Nanobody variants against human Alsin (ALS2)

The target was human Alsin (ALS2): GYIASLHELATTERRFYSKLSDIKSQILRPLLSLENLGTTTTVQLLQEVASRFSKLCYLIGQHGASLSSFLHGVKEARSLVILKHSSLFLDSYTEYCTSITNFLVMGGFQLLAKPAIDFLNKNQELLQDLSEVNDENTQLMEILNTLFFLPIRRLHNYAKVLLKLATCFEVASPEYQKLQDSSSCYECLALHLGRK

The starting nanobody, numbered sequentially like the target, was: EVQLVESGGGVVQPGRSLRLSCAASGFTFREHGMHWVRQAPGKGLEWIGNIYFSGSTYYNPSLKSLVTISRDDSTNTLYLQMNSLRAEDTAIYYCARDSYDYWYGQSHSFDSWGKGTLVTVSS

Computed backbone of the complex, before any changes:
Amino acid sequence: GYIASLHELATTERRFYSKLSDIKSQILRPLLSLENLGTTTTVQLLQEVASRFSKLCYLIGQHGASLSSFLHGVKEARSLVILKHSSLFLDSYTEYCTSITNFLVMGGFQLLAKPAIDFLNKNQELLQDLSEVNDENTQLMEILNTLFFLPIRRLHNYAKVLLKLATCFEVASPEYQKLQDSSSCYECLALHLGRK
Amino acid sequence: EVQLVESGGGVVQPGRSLRLSCAASGFTFREHGMHWVRQAPGKGLEWIGNIYFSGSTYYNPSLKSLVTISRDDSTNTLYLQMNSLRAEDTAIYYCARDSYDYWYGQSHSFDSWGKGTLVTVSS
């Protein structure tokens, strides 16, 4: 029902935030502290990825905290943060996904200098755990791609939860229409960003 | 460049109310969580509360009944409403901006501060 779907959104958002926070603190921040990462262009593109990742992580953390308050006080669907502030979410996801795409198109992790590659290889077990890749023989570059594109999977999950919430209202209701429209926006963005 | 400018401080009689403002510029205000912090003479910093981009607020439990934090994203302004002021509320009041390096379960890392506004509560 409605409350169960809200709990699902809150629980999965906190889990997603925890994962993004671990990626930031255990992978991105240490990687960018290395003296020799690669060429000036490669470093600048990776710095942009980290900047946009940090902003997205911050947004997700505040969303998770807001959902806890929402469950205790306000139950109206139209006041849900991912509906009320959808442009902020869509823009943050777009900015991040554009940054990682730009980095990867220019050669990505393959063009990092030896100290950076050594760091990533040393941490391959952690990277595999964070990315939830099941095949222990998966190559490092595939693990990294899976890890840094987790936000596209999250957009699909938002779309699914919003549809679940919509089923709690009559099809003719304004609540149903707003939830369905928002779900379509998140799904459309996920499909658009996935093609890149 | 990020700028935070507090205003509305001054001398006020005990029992009265006061509303402080913090004008923000140089960044996208609606995307940031904001805080109020105060420092009484000879004391350390005391966190008053915060407001997230969503409008959700959290307060220092010792001050919760006395203060209200709000924001106006259309004017890039943060507000602190204080009621029933006492001499112990005499302090310099600062607004501060969250860092994007915020981490759940850690103390907040503020990356920008205002210069503060003095509130003196006296007869």

All structures and binding changes described here were computed by a model that predicts each complex and rates its interface, and none was measured.

The first design carried Gly33Val in CDR1, where the glycine backbone hydrogen-bonded to target Tyr58. It was predicted to bind more weakly than the start. The model could not place it reliably, but a branched side chain may have been too bulky so near the target.

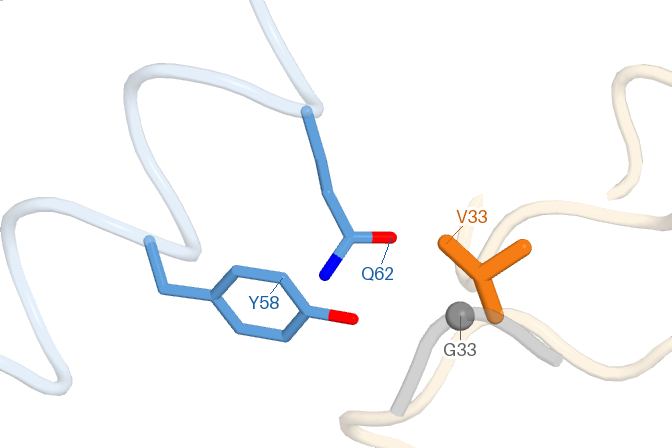
Gly33Val beside target Tyr58 and Gln62, with the old side chain in gray, the new one in orange and target residues in blue. Each close-up shows one of several predicted models, with close polar atoms joined by dashes; the description keeps to bonds found in a majority of the models.

Trp103Tyr changed a CDR3 residue that only grazed target Tyr17 and Ser25. Predicted binding was about the same, and the start remained the current lead. The new pose was uncertain, though exchanging aromatic rings at so marginal a contact plausibly mattered little.

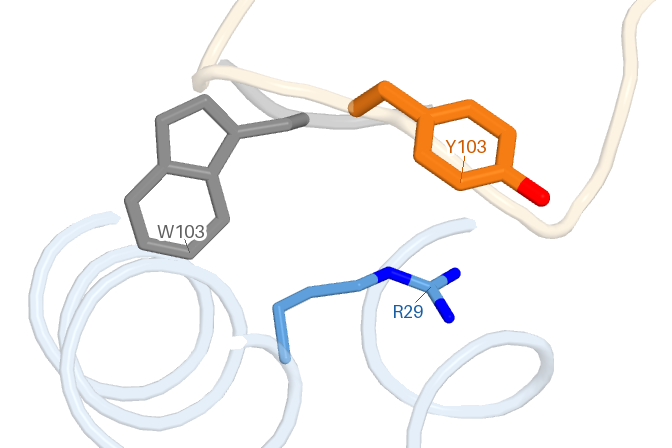
Trp103Tyr near target Arg29, with the old binder superposed on the new pose.

Gly33Ser returned to the glycine whose backbone bonded to target Tyr58. This design was a poorer predicted binder and was dropped. No dependable pose emerged, so I can only suggest that the hydroxyl lacked room or a partner.

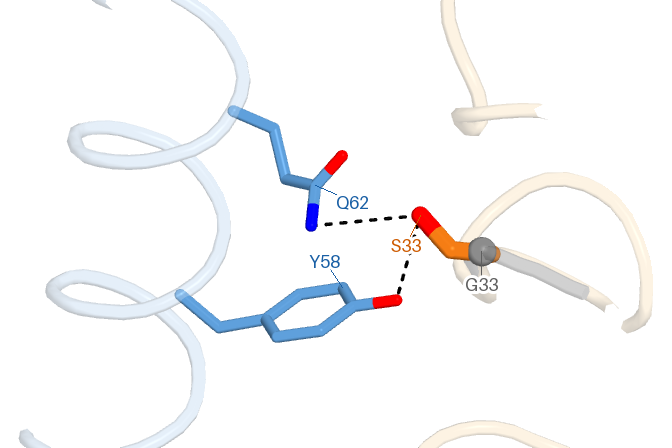
Gly33Ser with target Tyr58 and Gln62.

Gly33Ala put a methyl group on that same glycine next to target Tyr58. The mutation was predicted to strengthen binding, and this design became the current lead. The Ala33 backbone bonded to both Tyr58 and Gln62 of the target, and the backbone of binder Glu31 also reached Gln62. Alanine probably steadied the loop while fitting a space that suited neither valine nor serine.

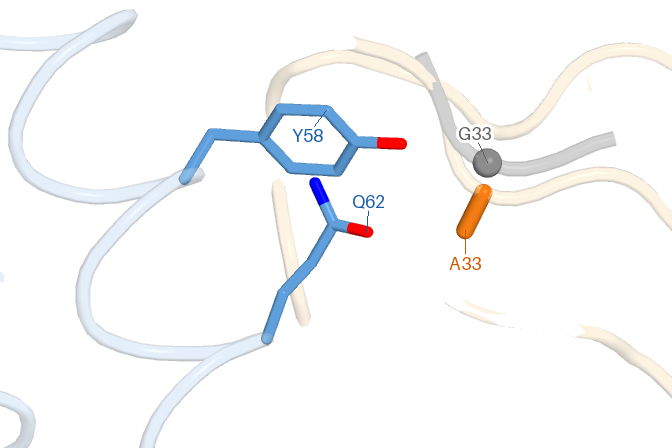
Gly33Ala with target Tyr58 and Gln62.

Next came His32Thr + Phe53His + Tyr58Asp. Binder His32 had brushed target Tyr58 and Gln62, and the binder's own Tyr58, in CDR2, had rested on target Ala65 and bonded to its backbone. Binder Phe53 had nestled among target Leu59, Gln62, Val81, His85, Leu88 and Phe89. The design was expected to be a far weaker binder, and its placement was unresolved. A polar histidine in that largely hydrophobic pocket is a reasonable suspect, but the mutations were not separated.

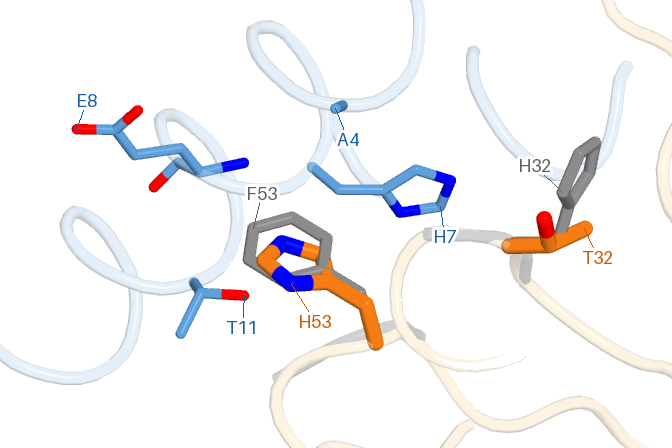
Phe53His and His32Thr with target Ala4, His7, Glu8 and Thr11, the old binder overlaid on the new pose.

Tyr52Trp + Ser54Thr altered the residues flanking binder Phe53. Tyr52 had lain against target Gln62 and Ala65, while Ser54 had bonded to target Ser66 and touched Val81. Predicted binding was much weaker, and the pair was discarded. There was no trustworthy pose to inspect, although the added bulk may have kept CDR2 from seating.

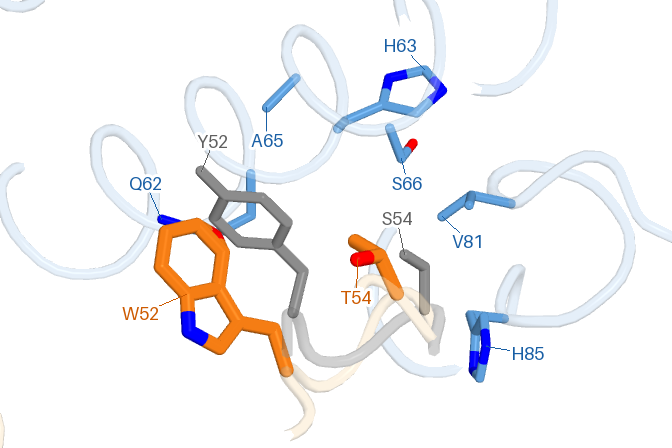
Tyr52Trp and Ser54Thr among target Gln62, Ala65, Ser66 and Val81.

His32Trp + Ser54Thr + Asp98Ile spanned all three loops. Binder His32 had lightly touched target Tyr58, Ser54 had bonded to target Ser66, and Asp98 had both packed against and bonded to target Tyr58. Predicted binding was essentially unchanged, so the current lead stood. Trp32 now leaned on target Tyr58 while Ile98 hardly reached it, so a gain may have offset a loss. Thr54 kept the bond to target Ser66, which hints that Tyr52Trp was the greater problem in the preceding design.

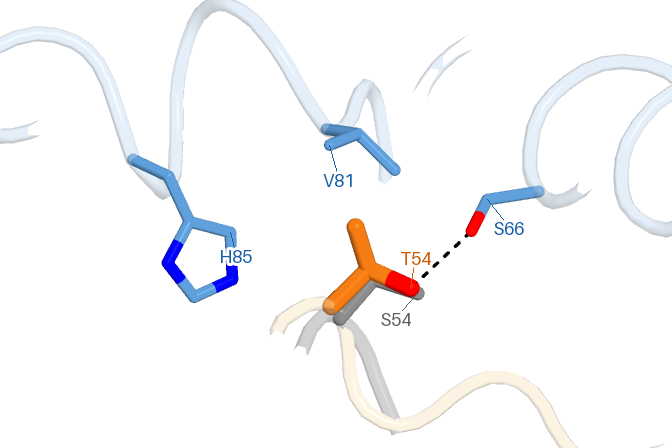
Ser54Thr with target Ser66, Val81 and His85.

In His32Tyr + Tyr104Thr + Gln106Glu, the histidine near target Tyr58 changed along with two CDR3 residues: Tyr104, which had packed against target Tyr17, and Gln106, which had no consistent partner. This was a slightly better predicted binder, and all three mutations were carried forward. Tyr32 settled against target Tyr58, Thr104 just reached target Arg29, and Glu106 still made no lasting contact. The aromatic packing may have helped, but the credit cannot be assigned to one mutation.

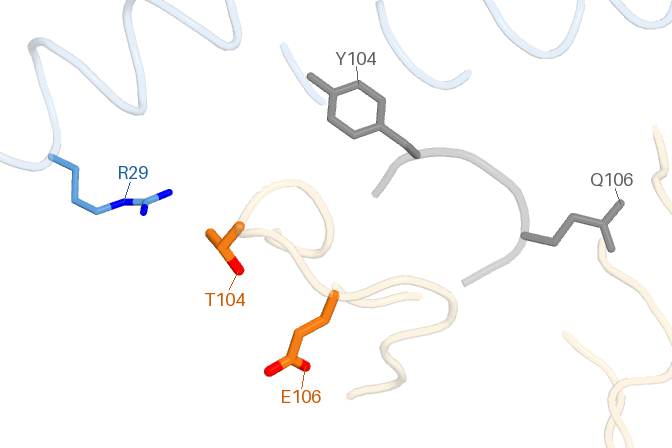
Tyr104Thr and Gln106Glu near target Arg29, with the old binder superposed on the new pose.

Tyr102Leu replaced a CDR3 ring that had also rested on target Tyr58. The design was predicted to bind more tightly and took over as the current lead. Leu102 lay on a different patch, formed by target Lys24, Leu28, Arg29 and Leu32, and its backbone bonded to Arg29. Binder Asp101 gained a backbone bond to target Lys24, and binder Trp103 met target Leu32. Leucine likely suited this surface of leucines and long lysine and arginine stems, drawing the neighboring loop residues onto the helix.

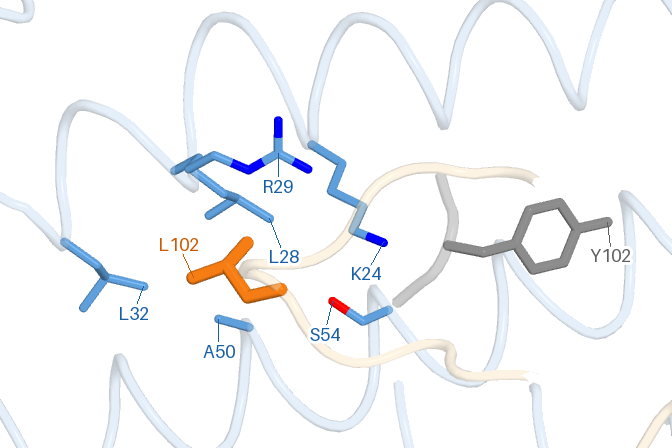
Tyr102Leu with target Lys24, Leu28, Arg29 and Leu32, the old binder overlaid on the new pose.

Glu106Tyr changed a glutamate that by now formed a salt bridge with target Lys24. It was predicted to weaken binding and was not kept. The tyrosine packed against target Tyr17, but the salt bridge went, as did the backbone bonds from binder Ala33 to target Gln62 and from binder Thr104 to target Arg29. In this arrangement of CDR3, the charge pair was apparently worth more than the ring contact.

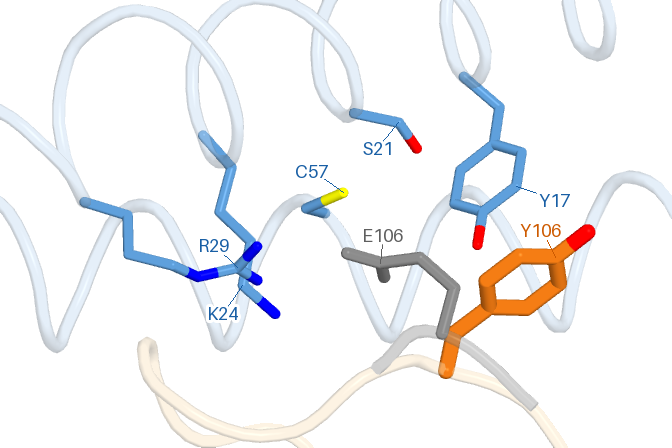
Glu106Tyr with target Tyr17, Ser21, Lys24 and Arg29.

Phe53Met exchanged the ring that sat in the pocket around target Leu59, Val81, Leu88 and Phe89. The result was a far poorer predicted binder, for which the model found no convincing placement. Since methionine is also hydrophobic, I infer that the pocket favored the flat, rigid shape of phenylalanine as well as its nonpolar character.

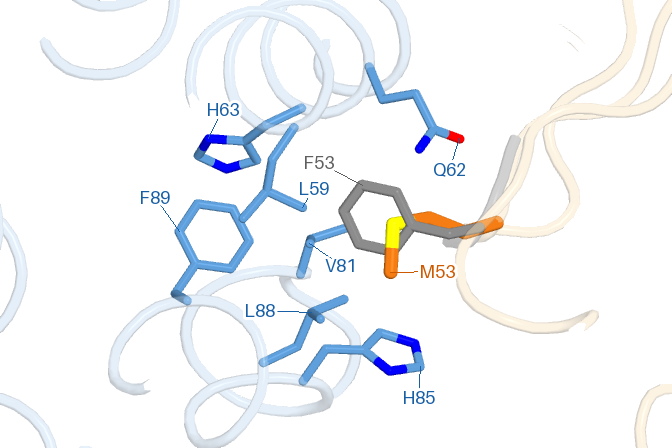
Phe53Met among target Leu59, Gln62, Val81, His85, Leu88 and Phe89.

Ser56Asn enlarged a CDR2 serine that lay against target Ser66. This design was expected to be a much weaker binder than the current lead. Asn56 bonded to target Ser66 and Ser69, so the local contacts do not explain the drop. Farther away, binder Ala33 and Thr104 lost their backbone bonds to target Gln62 and Arg29, perhaps because the larger residue shifted the whole nanobody.

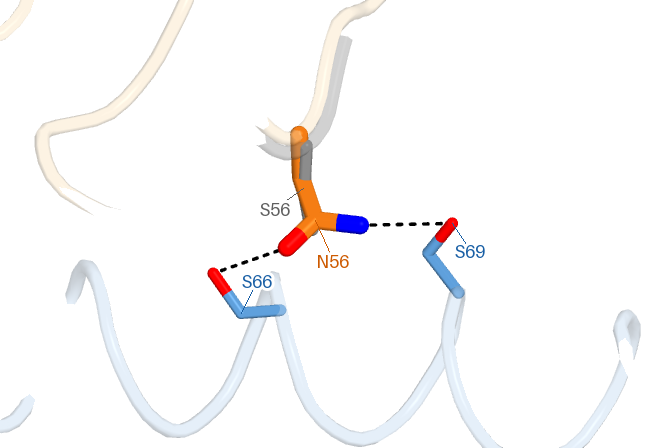
Ser56Asn with target Ser66 and Ser69.

Ser56His + Thr104Tyr + Glu106Tyr replaced the serine on target Ser66, the threonine whose backbone bonded to target Arg29, and the glutamate paired with target Lys24. Together they were predicted to weaken binding greatly. His56 packed against target Ser66 and Ser69, but the new tyrosines only skimmed Arg29 and Lys24. Binder Tyr58 also let go of target Ala65, and binder Ala33 lost its bond to target Gln62. The cost may therefore have been spread across the interface.

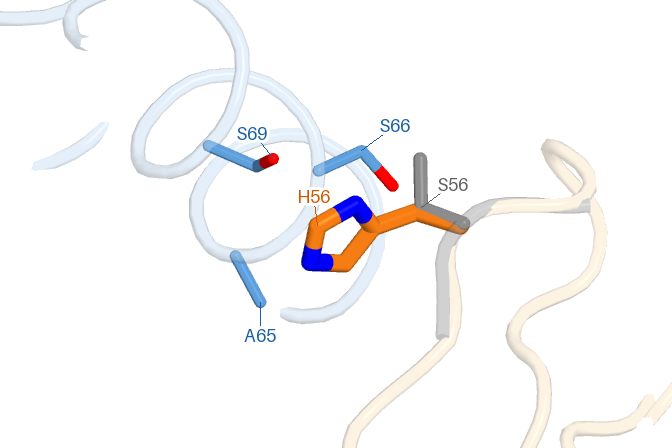
Ser56His with target Ala65, Ser66 and Ser69.

Tyr58Met + Leu102Asp changed the binder tyrosine that lay over target Ala65 and Ser69, and the leucine on the patch around target Leu28 and Leu32. The design was predicted to bind far more weakly and was set aside. Met58 found no stable partner, Asp102 scarcely met target Lys24, and binder Trp103 left target Leu32. A new salt bridge from binder Asp101 to target Arg29 evidently did not compensate. Losing the tyrosine's hydrogen bond and offering a carboxylate to a nonpolar patch could each have contributed.

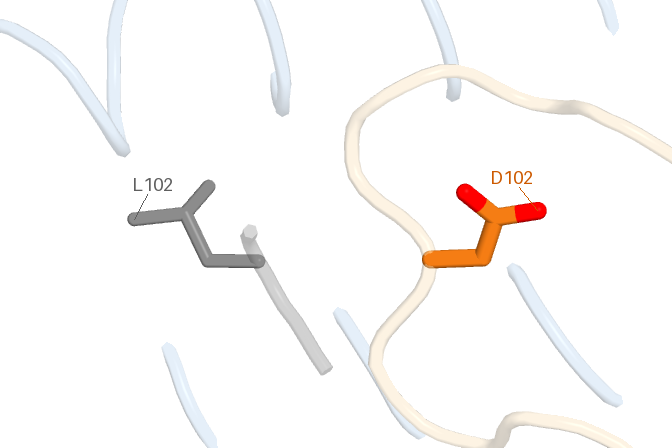
Leu102Asp, with the old binder superposed on the new pose and no target residue near enough to draw.

The best design overall carried His32Tyr + Gly33Ala + Tyr102Leu + Tyr104Thr + Gln106Glu and was expected to be a far stronger binder than the start, although its modelled interface was only moderately certain. Its sequence was: EVQLVESGGGVVQPGRSLRLSCAASGFTFREYAMHWVRQAPGKGLEWIGNIYFSGSTYYNPSLKSLVTISRDDSTNTLYLQMNSLRAEDTAIYYCARDSYDLWTGESHSFDSWGKGTLVTVSS

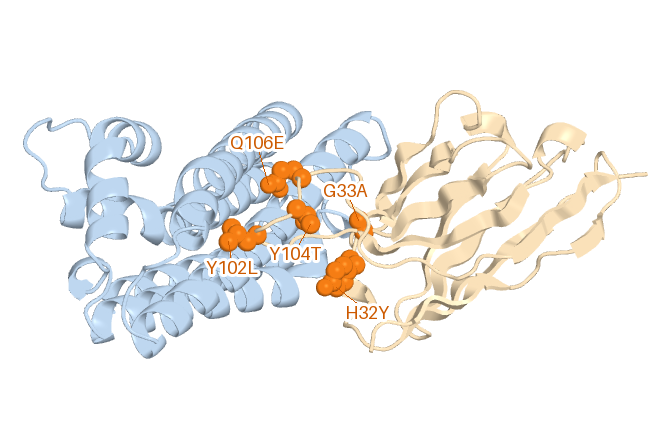
The whole final complex, with the target in pale blue, the binder in pale orange and side chains that differ from the start as orange spheres.

Against this helical face of Alsin, the predictions favored two hydrophobic anchors on the binder: phenylalanine at 53, in the pocket around target Leu59, Val81, Leu88 and Phe89, and leucine at 102, against target Leu28 and Leu32. Alanine was preferred at binder position 33, where the backbone bonded to target Tyr58 and Gln62, and glutamate at 106, opposite target Lys24. In the best design, binder Tyr32, Asp98 and Tyr100 surrounded target Tyr58, binder Tyr52 and Tyr58 covered target Ala65, and binder Glu31 paired with target Lys55, though none of these was tested alone.

The predictions disfavored valine or serine at binder position 33, methionine at 53, and trading the salt bridge at 106 for a ring. They favored keeping a small serine at 56, even when asparagine offered extra hydrogen bonds. Polar replacements for either anchor and tryptophan at 52 also looked worth avoiding, with the caution that they appeared only alongside other mutations.